Scientist: Which surface of enamine deaminase RidA, from Actinomycetes, does this 70-residue minibinder cover? I have both sequences here.
The target: MGPYSTAIRSNGFVHLSGQGGLDPATGERVPGGIQAETMQTVANIEALLGRAGLSLMDLVSVTCYLVDLGEWEMMNRAYSTALGDARPVRTAVGVSALPFGLRLEMTAIADAAR
The starting binder: SRFRRKLRRMLERAEELFADVMTEEEKEEFRRKARELVENADPRRSRYMVTLVAPILPPLRVPPSPEDLQ

A model of the two together, with the target as the first chain:
Amino acid sequence: MGPYSTAIRSNGFVHLSGQGGLDPATGERVPGGIQAETMQTVANIEALLGRAGLSLMDLVSVTCYLVDLGEWEMMNRAYSTALGDARPVRTAVGVSALPFGLRLEMTAIADAAR
Amino acid sequence: SRFRRKLRRMLERAEELFADVMTEEEKEEFRRKARELVENADPRRSRYMVTLVAPILPPLRVPPSPEDLQ
């Protein structure tokens, strides 16, 4: 794909590349706005962690990139729904644009050392 | 089971999240799909709870912008 890894395990942590609300089957951005993109973004992170034998409960850090900070509240509701009981530290910032016309992108780090 | 209980809770939260953008018919369809997900849930076949839930959410109708409300 691009000139980077999707995930790297180093020193007991798994570092994920930025994930967005793309349908894993088609590669297209899911319809339905920031709520739907947030749910799918977390689903894509969940799947990557699962390939490493991990779950969302292993997340320790998440950074959220939003094109429109006015969508923060709705992003946060969807994020909270998808994360369930997981509570990584989080930063959220506004950006001018994201690839594929995404509204949201997330990077994440998980603790694999247990 | 604990997995089914957590899945049911996430589906309830998702319905609340999307409630103001779903018609009653869409809510009924979501509940039907959610019931099927819980009934068919098997953590040995799939542990990816959000991956199971995200595809059954209806396409959201974006709330009108402030200009649309004038």
């Amino acid at each position: 794909m691009g000139p980077y890894s999707t995930a790297i395990r180093s020193n007991g942590f798994v570092h994920l590349s930025g994930q967005g609300g793309l349908d894993p089957a088609t590669g297209e951005r899911v319809p339905g706005g920031i709520q739907a993109e947030t749910m799918q973004t977390v689903a894509n992170i969940e799947a990557l962690l699962g390939r490493a034998g991990l779950s969302l409960m292993d997340l320790v850090s998440v950074t959220c990139y939003l094109v429109d900070l006015g969508e923060w509240e709705m992003m946060n509701r969807a994020y909270s729904t998808a994360l369930g009981d997981a509570r990584p530290v989080r930063t959220a910032v506004g950006v001018s644009a994201l690839p594929f016309g995404l509204r949201l992108e997330m990077t994440a780090i998980a603790d694999a050392a247990r | 089971s604990r997995f089914r209980r957590k899945l049911r809770r996430m589906l309830e939260r998702a319905e609340e999240l999307f409630a103001d953008v779903m018609t009653e018919e869409e809510k009924e369809e979501f509940r039907r799909k959610a019931r099927e997900l819980v009934e068919n849930a098997d953590p040995r076949r799939s542990r990816y709870m959000v991956t199971l839930v995200a595809p059954i959410l209806p396409p959201l109708r974006v709330p009108p912008s402030p200009e649309d409300l004038q």

Colleague: Mostly two target helices and the loops beside them. One helix offers Gln35, Ala36, Met39, Gln40, Ala43, Glu46 and Ala47; the other offers Arg77, Ala78, Thr81 and Ala82. Pro31, Gly32 and Gly53 lie in the loops. It is a largely apolar patch with polar groups around it. Structures and effects alike are a model's likely but unverified predictions, not measurements.

Scientist: The first candidate combines Arg9→Tyr and Leu17→Arg on the binder's helix 1 with Ala54→Met on helix 3. How does it compare with the starting design, our first reference?

Colleague: It is a poorer predicted binder, so the reference stays. Neither design has a pose the model trusts, so no contact can explain the drop, and the three mutations can't be separated.

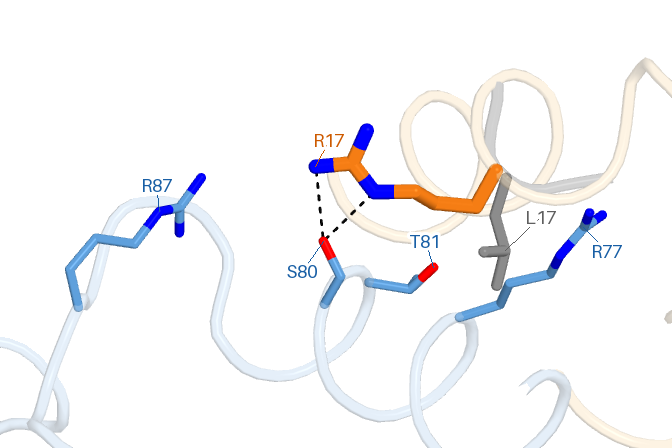
Leu17→Arg, old side chain gray and new one orange, with target residues Arg77, Ser80, Thr81 and Arg87 in blue. These views use one predicted model apiece and draw its polar contacts as dashes; the text follows the consensus of the predictions, so the two can differ.

Scientist: Next, Arg13→Lys on helix 1 and Thr51→Gln on helix 3, made together. What happens?

Colleague: The modelled interface improves greatly, and this candidate becomes the reference. A trusted pose now appears. In it Lys13 rests against the target's Thr81, while Gln51 lies against Ala43, Glu46 and Ala47. Gln51 also hydrogen-bonds to Glu46 through both its side chain and its backbone. Glutamine's longer, polar side chain plausibly helps, but the pair was never split.

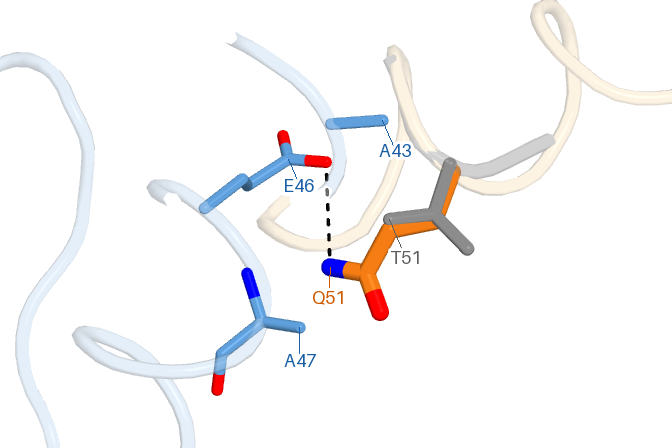
Thr51→Gln beside target residues Ala43, Glu46 and Ala47.

Scientist: Then Arg5→Glu alone, near the start of helix 1. What does reversing that charge do?

Colleague: It makes a poorer predicted binder, and the reference is kept. Neither Arg5 nor Glu5 has a steady contact with the target. Elsewhere the binder even gains some: Arg47 forms a salt bridge with the target's Asp58, and Tyr48 packs against Glu46 and Gly50. The contacts therefore don't account for the loss.

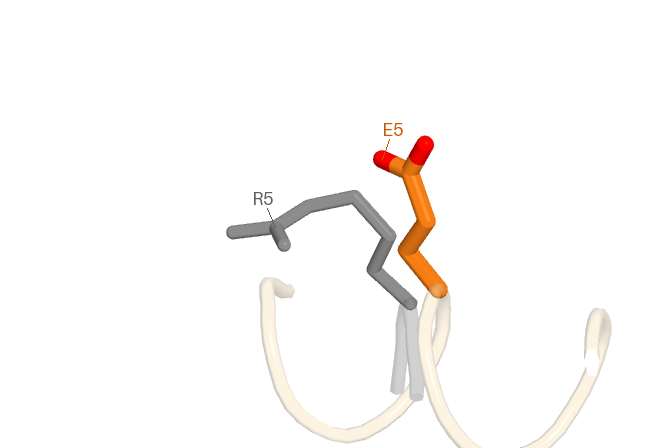
Arg5→Glu, with no target residue close enough to be drawn.

Scientist: What about Pro55→Asn by itself, on helix 3?

Colleague: This is a better predicted binder and the new reference. Residue 55 has no steady contact before or after, but the pose shifts. Val50 now meets the target's Met39, and the Gln51 side chain hydrogen-bonds to Gln40 instead of Glu46, giving up its packing on Glu46 and Ala47. Proline constrains the backbone more than asparagine does, so the effect may be indirect.

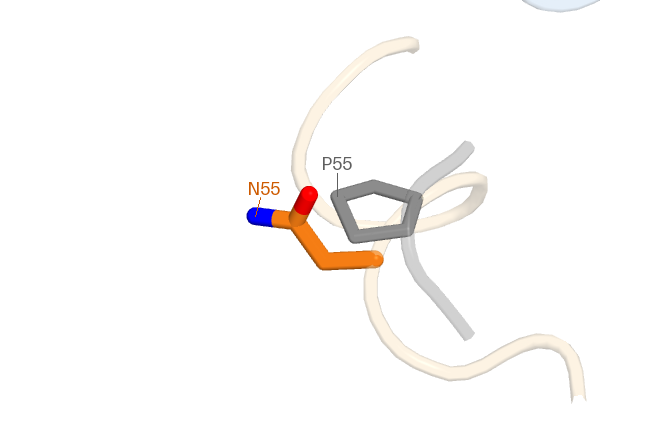
Pro55→Asn, with no target residue close enough to be drawn.

Scientist: Now three at once: Ala14→Val on helix 1, Ser46→Glu in the loop before helix 3, and Ala54→Val on helix 3. The outcome?

Colleague: The modelled interface improves again, and all three mutations enter the reference. Val54 packs on the target's Met39, where Ala54 only grazed Met39 and Gln40. Val14 still lightly touches Met39 and Thr81, and the binder's Glu46 stays at the edge of the target's own Glu46. Leu17 gains Met39, while Val50 loses Met39 and Val42. Larger apolar side chains facing Met39 may help, though no single mutation can claim the gain.

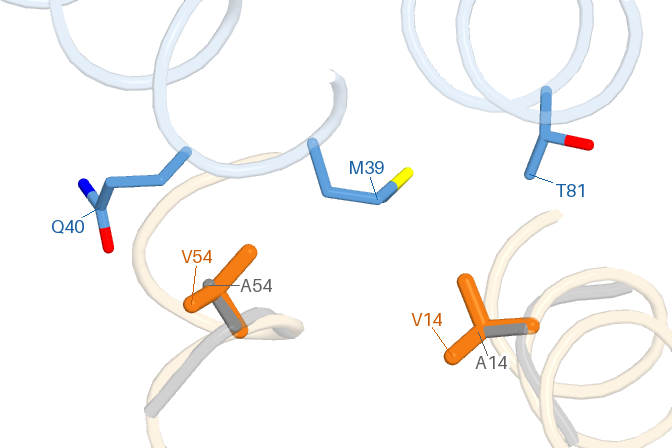
Ala54→Val and Ala14→Val near target residues Met39, Gln40 and Thr81.

Scientist: Two changes on helix 1 follow, Met10→Lys and Phe18→Leu. Does the candidate gain or lose?

Colleague: It loses: a poorer predicted binder, with the reference unchanged. Met10 packs on the target's Thr81 and Ala82; Lys10 instead hydrogen-bonds to their backbone. Phe18 covers Gln35, Ala36 and Met39, but Leu18 keeps only Gln35. Gln51 also loses Gln40 and Ala43, despite new contacts from Arg47 and Tyr48 around Gly53 and Gly50. Reduced apolar cover is a likely reason, with the shares unknown.

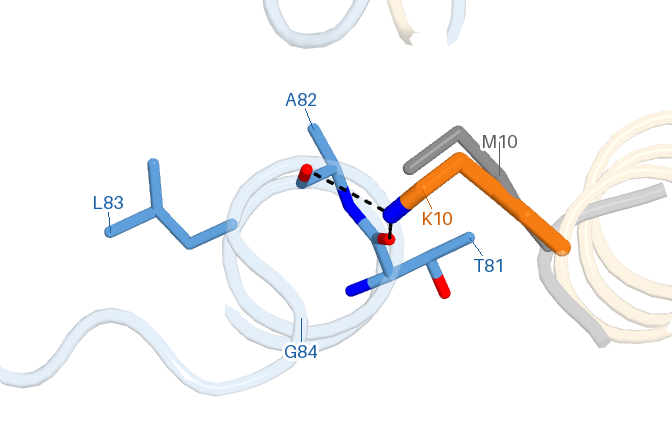
Met10→Lys near target residues Thr81, Ala82, Leu83 and Gly84.

Scientist: And Leu17→Asn alone, in the middle of helix 1?

Colleague: The modelled interface deteriorates, so Leu17 stays. In the reference it packs on the target's Gln35, Met39, Arg77 and Ala78. Asn17 trades that for hydrogen bonds, from its backbone to Arg77 and from its side chain to Thr81. Asp20 even gains a salt bridge with Arg77. The new polar contacts apparently don't repay the lost apolar packing.

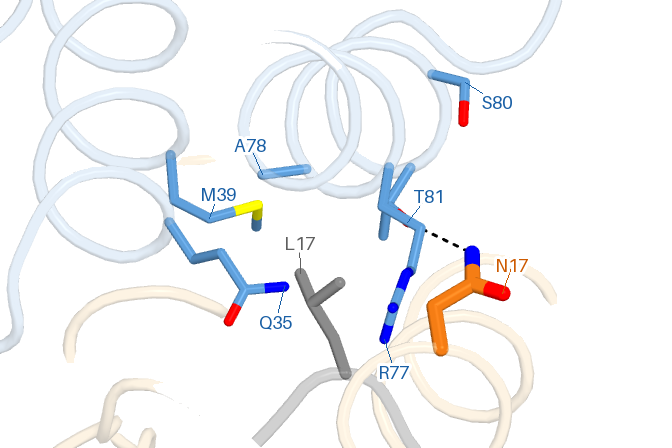
Leu17→Asn among target residues Gln35, Met39, Arg77, Ala78, Ser80 and Thr81.

Scientist: The next candidate carries Met10→Gln and Phe18→Thr on helix 1, plus Tyr48→His in the loop. What is predicted?

Colleague: A far poorer binder, and the reference holds. The model no longer places the binder with confidence, so there are no new contacts to read. What was at stake is Met10 on the target's Thr81 and Ala82, Phe18 on Gln35, Ala36 and Met39, and a light touch of Tyr48 on Glu46 and Ala47. Replacing two large apolar side chains with polar ones is a plausible cause, but the three mutations are inseparable.

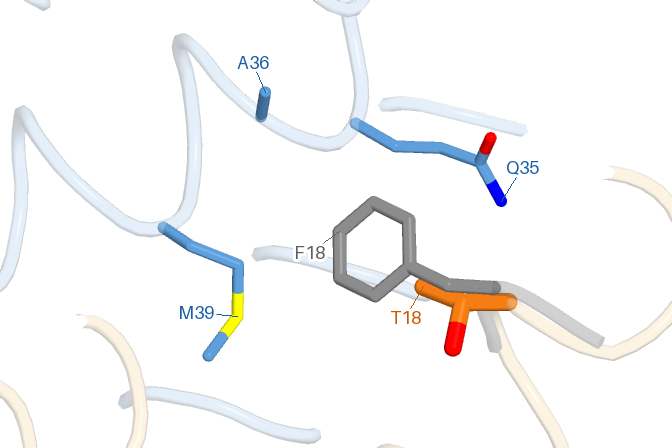
Phe18→Thr beside target residues Gln35, Ala36 and Met39.

Scientist: Val54→Ala on helix 3 comes with Arg61→Asn in the loop after it. Where does that leave the interface?

Colleague: Worse in the model, so neither mutation is kept. Ala54 gives up Val54's packing on the target's Met39 and only brushes Gln40; Asn61 loses Arg61's light touch on Gly32. Leu17 lets go of Met39, although Val14 takes it up and Leu60 packs on Gly32. The smaller side chain at 54 may contribute, but the pair leaves that open.

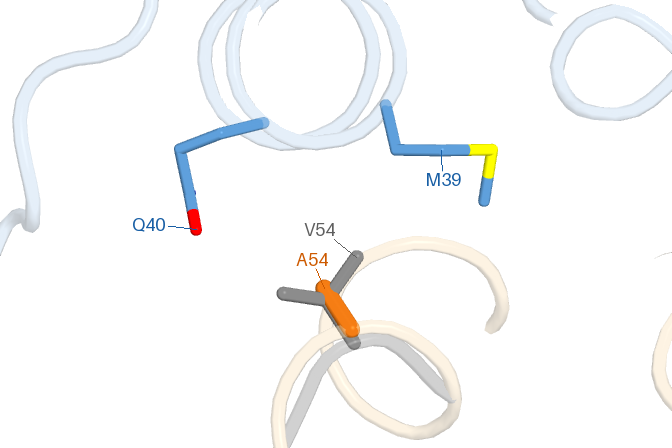
Val54→Ala near target residues Met39 and Gln40.

Scientist: How about Lys13→Gln on helix 1 with Arg47→Leu in the loop?

Colleague: The prediction is essentially level, and the reference is retained. Gln13 packs on the target's Thr81, which Lys13 only skims. Arg47 packs on Gly50 and hydrogen-bonds to its backbone; Leu47 drops both and sits against Ser55. One contact may offset the other, or neither may matter much.

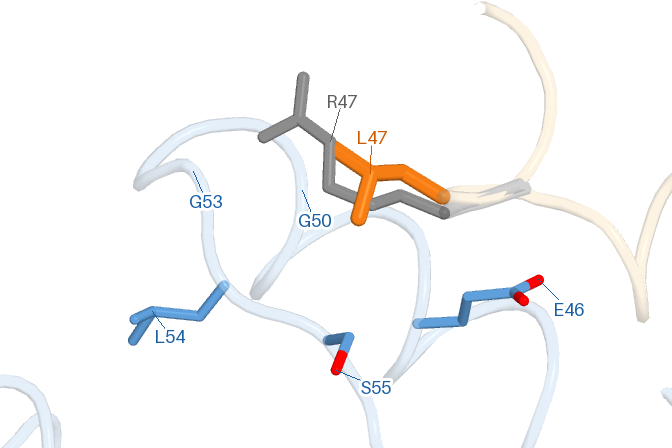
Arg47→Leu near target residues Glu46, Gly50, Gly53, Leu54 and Ser55.

Scientist: Next are Leu17→Val on helix 1 and Tyr48→Ile in the loop. Any difference?

Colleague: No real change, so the reference stands. Val17 keeps the target's Gln35 but loses Met39, Arg77 and Ala78, while Val14 picks up Met39. Ile48 still grazes Glu46, though not Ala47. Valine is shorter but still apolar, which may be why this pair is tolerated.

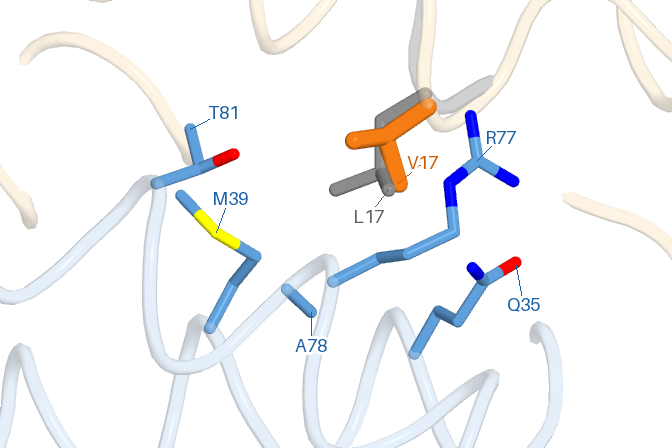
Leu17→Val among target residues Gln35, Met39, Arg77, Ala78 and Thr81.

Scientist: Another triple: Phe18→Ile on helix 1, with Gln51→Tyr and Val54→Ile on helix 3. How does it fare?

Colleague: It is a much poorer predicted binder, and the reference remains. The trusted pose is gone. In the reference, Phe18 covers the target's Gln35, Ala36 and Met39, Gln51 bonds to Gln40 and Glu46, and Val54 packs on Met39. All three sites changed together, so the damage can't be assigned, even though isoleucine is itself apolar.

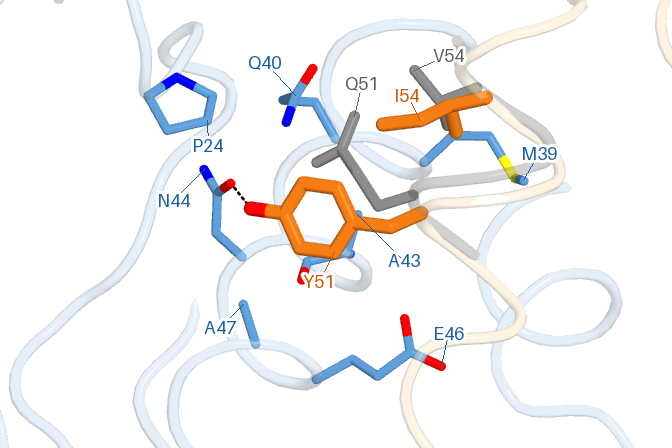
Gln51→Tyr and Val54→Ile near target residues Pro24, Met39, Gln40, Ala43, Asn44, Glu46 and Ala47.

Scientist: Then Met49→Phe and Gln51→Met, both on helix 3?

Colleague: The modelled interface deteriorates sharply; the reference keeps Met49 and Gln51. Both new residues retain their backbone hydrogen bonds to the target's Glu46. Met51 still packs on Ala43 and adds Pro24, but cannot replace the side-chain hydrogen bond to Gln40. That loss may matter, yet so many contacts survive that the size of the drop is not explained.

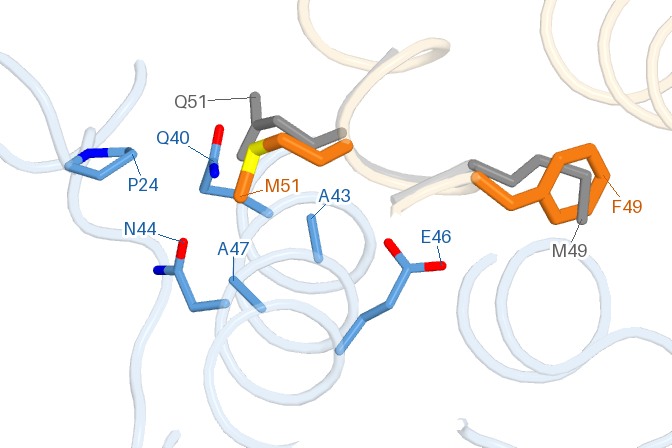
Gln51→Met and Met49→Phe near target residues Pro24, Gln40, Ala43, Asn44, Glu46 and Ala47.

Scientist: Leu60→Tyr, alone, in the loop after helix 3. What does the larger aromatic ring do?

Colleague: It gives a poorer predicted binder, so Leu60 stays. Leu60 lightly touches the target's Pro31, Gly32 and Ala36; Tyr60 packs more firmly on the first two and leaves Ala36. More contact without a better prediction is something the contacts leave unexplained.

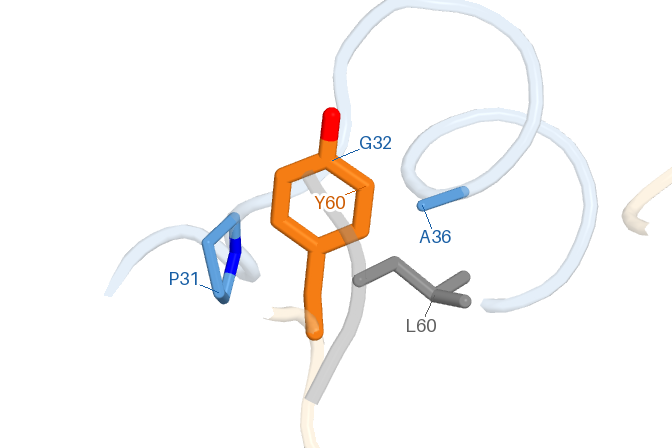
Leu60→Tyr beside target residues Pro31, Gly32 and Ala36.

Scientist: Three loop changes now: Glu46→Lys, Leu60→Ile and Arg61→Met, all on the binder. Better or worse?

Colleague: Worse in the prediction, and the reference is unchanged. Lys46 still only grazes the target's Glu46, with no salt bridge modelled despite the opposite charges. Ile60 packs on Gly32, and Met61 loses its touch there. Val14 and Arg47 gain packing on Met39 and Gly53, so the contacts don't clearly explain the result.

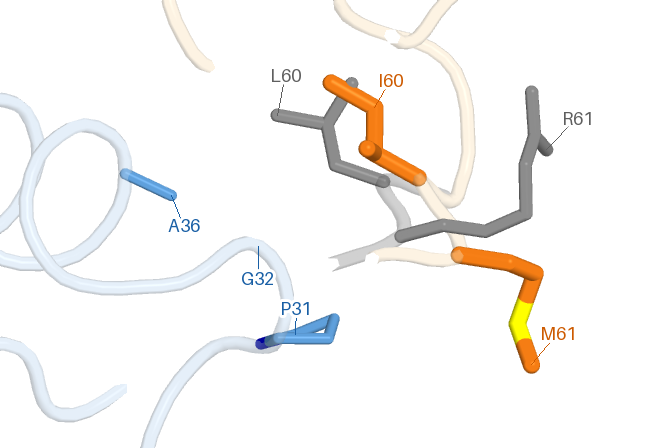
Leu60→Ile and Arg61→Met near target residues Pro31, Gly32 and Ala36.

Scientist: And Val14→His with Phe18→Glu, both on helix 1?

Colleague: The prediction is far poorer, and the reference is kept. No trusted pose remains. Val14 had lightly touched the target's Met39 and Thr81, and Phe18 had packed on Gln35, Ala36 and Met39. Putting a charged side chain in Phe18's apolar setting is a likely problem, though Val14→His may share the blame.

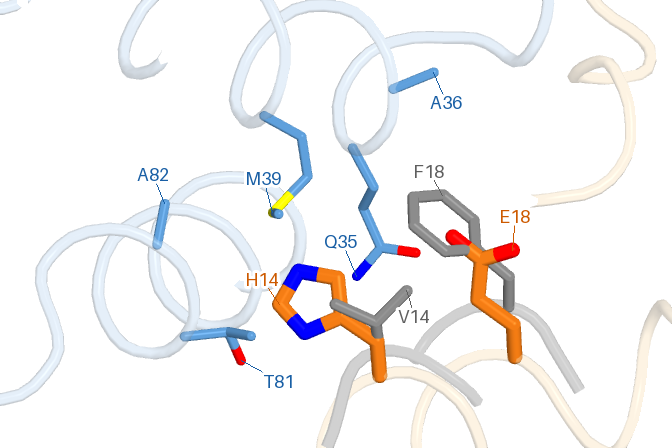
Phe18→Glu and Val14→His, the variant laid onto the earlier design's pose, with target residues Gln35, Ala36, Met39, Thr81 and Ala82.

Scientist: So which design comes out best overall?

Colleague: The reference that gained Val14, Glu46 and Val54, on top of Lys13, Gln51 and Asn55. It is a far better predicted binder than the starting design, with a confident modelled interface.
The best design: SRFRRKLRRMLEKVEELFADVMTEEEKEEFRRKARELVENADPRRERYMVQLVVNILPPLRVPPSPEDLQ

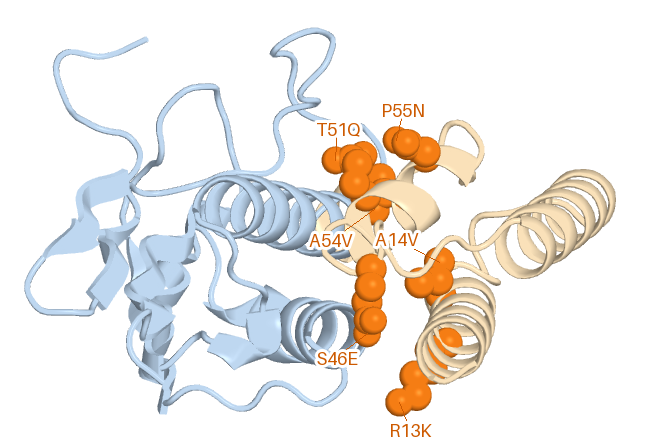
The whole final complex, target pale blue and binder pale orange, with side chains that differ from the start as orange spheres.

Scientist: What does this target want from a binder, then?

Colleague: The predictions favor an apolar face on helix 1. Met10 meets the target's Thr81 and Ala82, Leu17 meets Met39 and Ala78, and Phe18 covers Ala36 and Met39. At 17, asparagine alone does harm, while valine is tolerated alongside Tyr48→Ile. Every replacement tried at 10 or 18 accompanies a loss, but always in company, so those lessons are less certain.

On helix 3, they favor Gln51, whose side chain reaches Gln40 while its backbone, like those of Met49 and Val50, bonds to Glu46. Val54 suits Met39; alanine and isoleucine there appear only in losing combinations. Asn55 is favored over proline, and Arg5 over glutamate, without direct contact. Leu60 is preferred to tyrosine beside Pro31 and Gly32. Positions 13 and 47 look more forgiving, judging by one paired change.

What to avoid is polar or charged replacements in the apolar helix 1 face, and the assumption that more contacts mean a better predicted binder.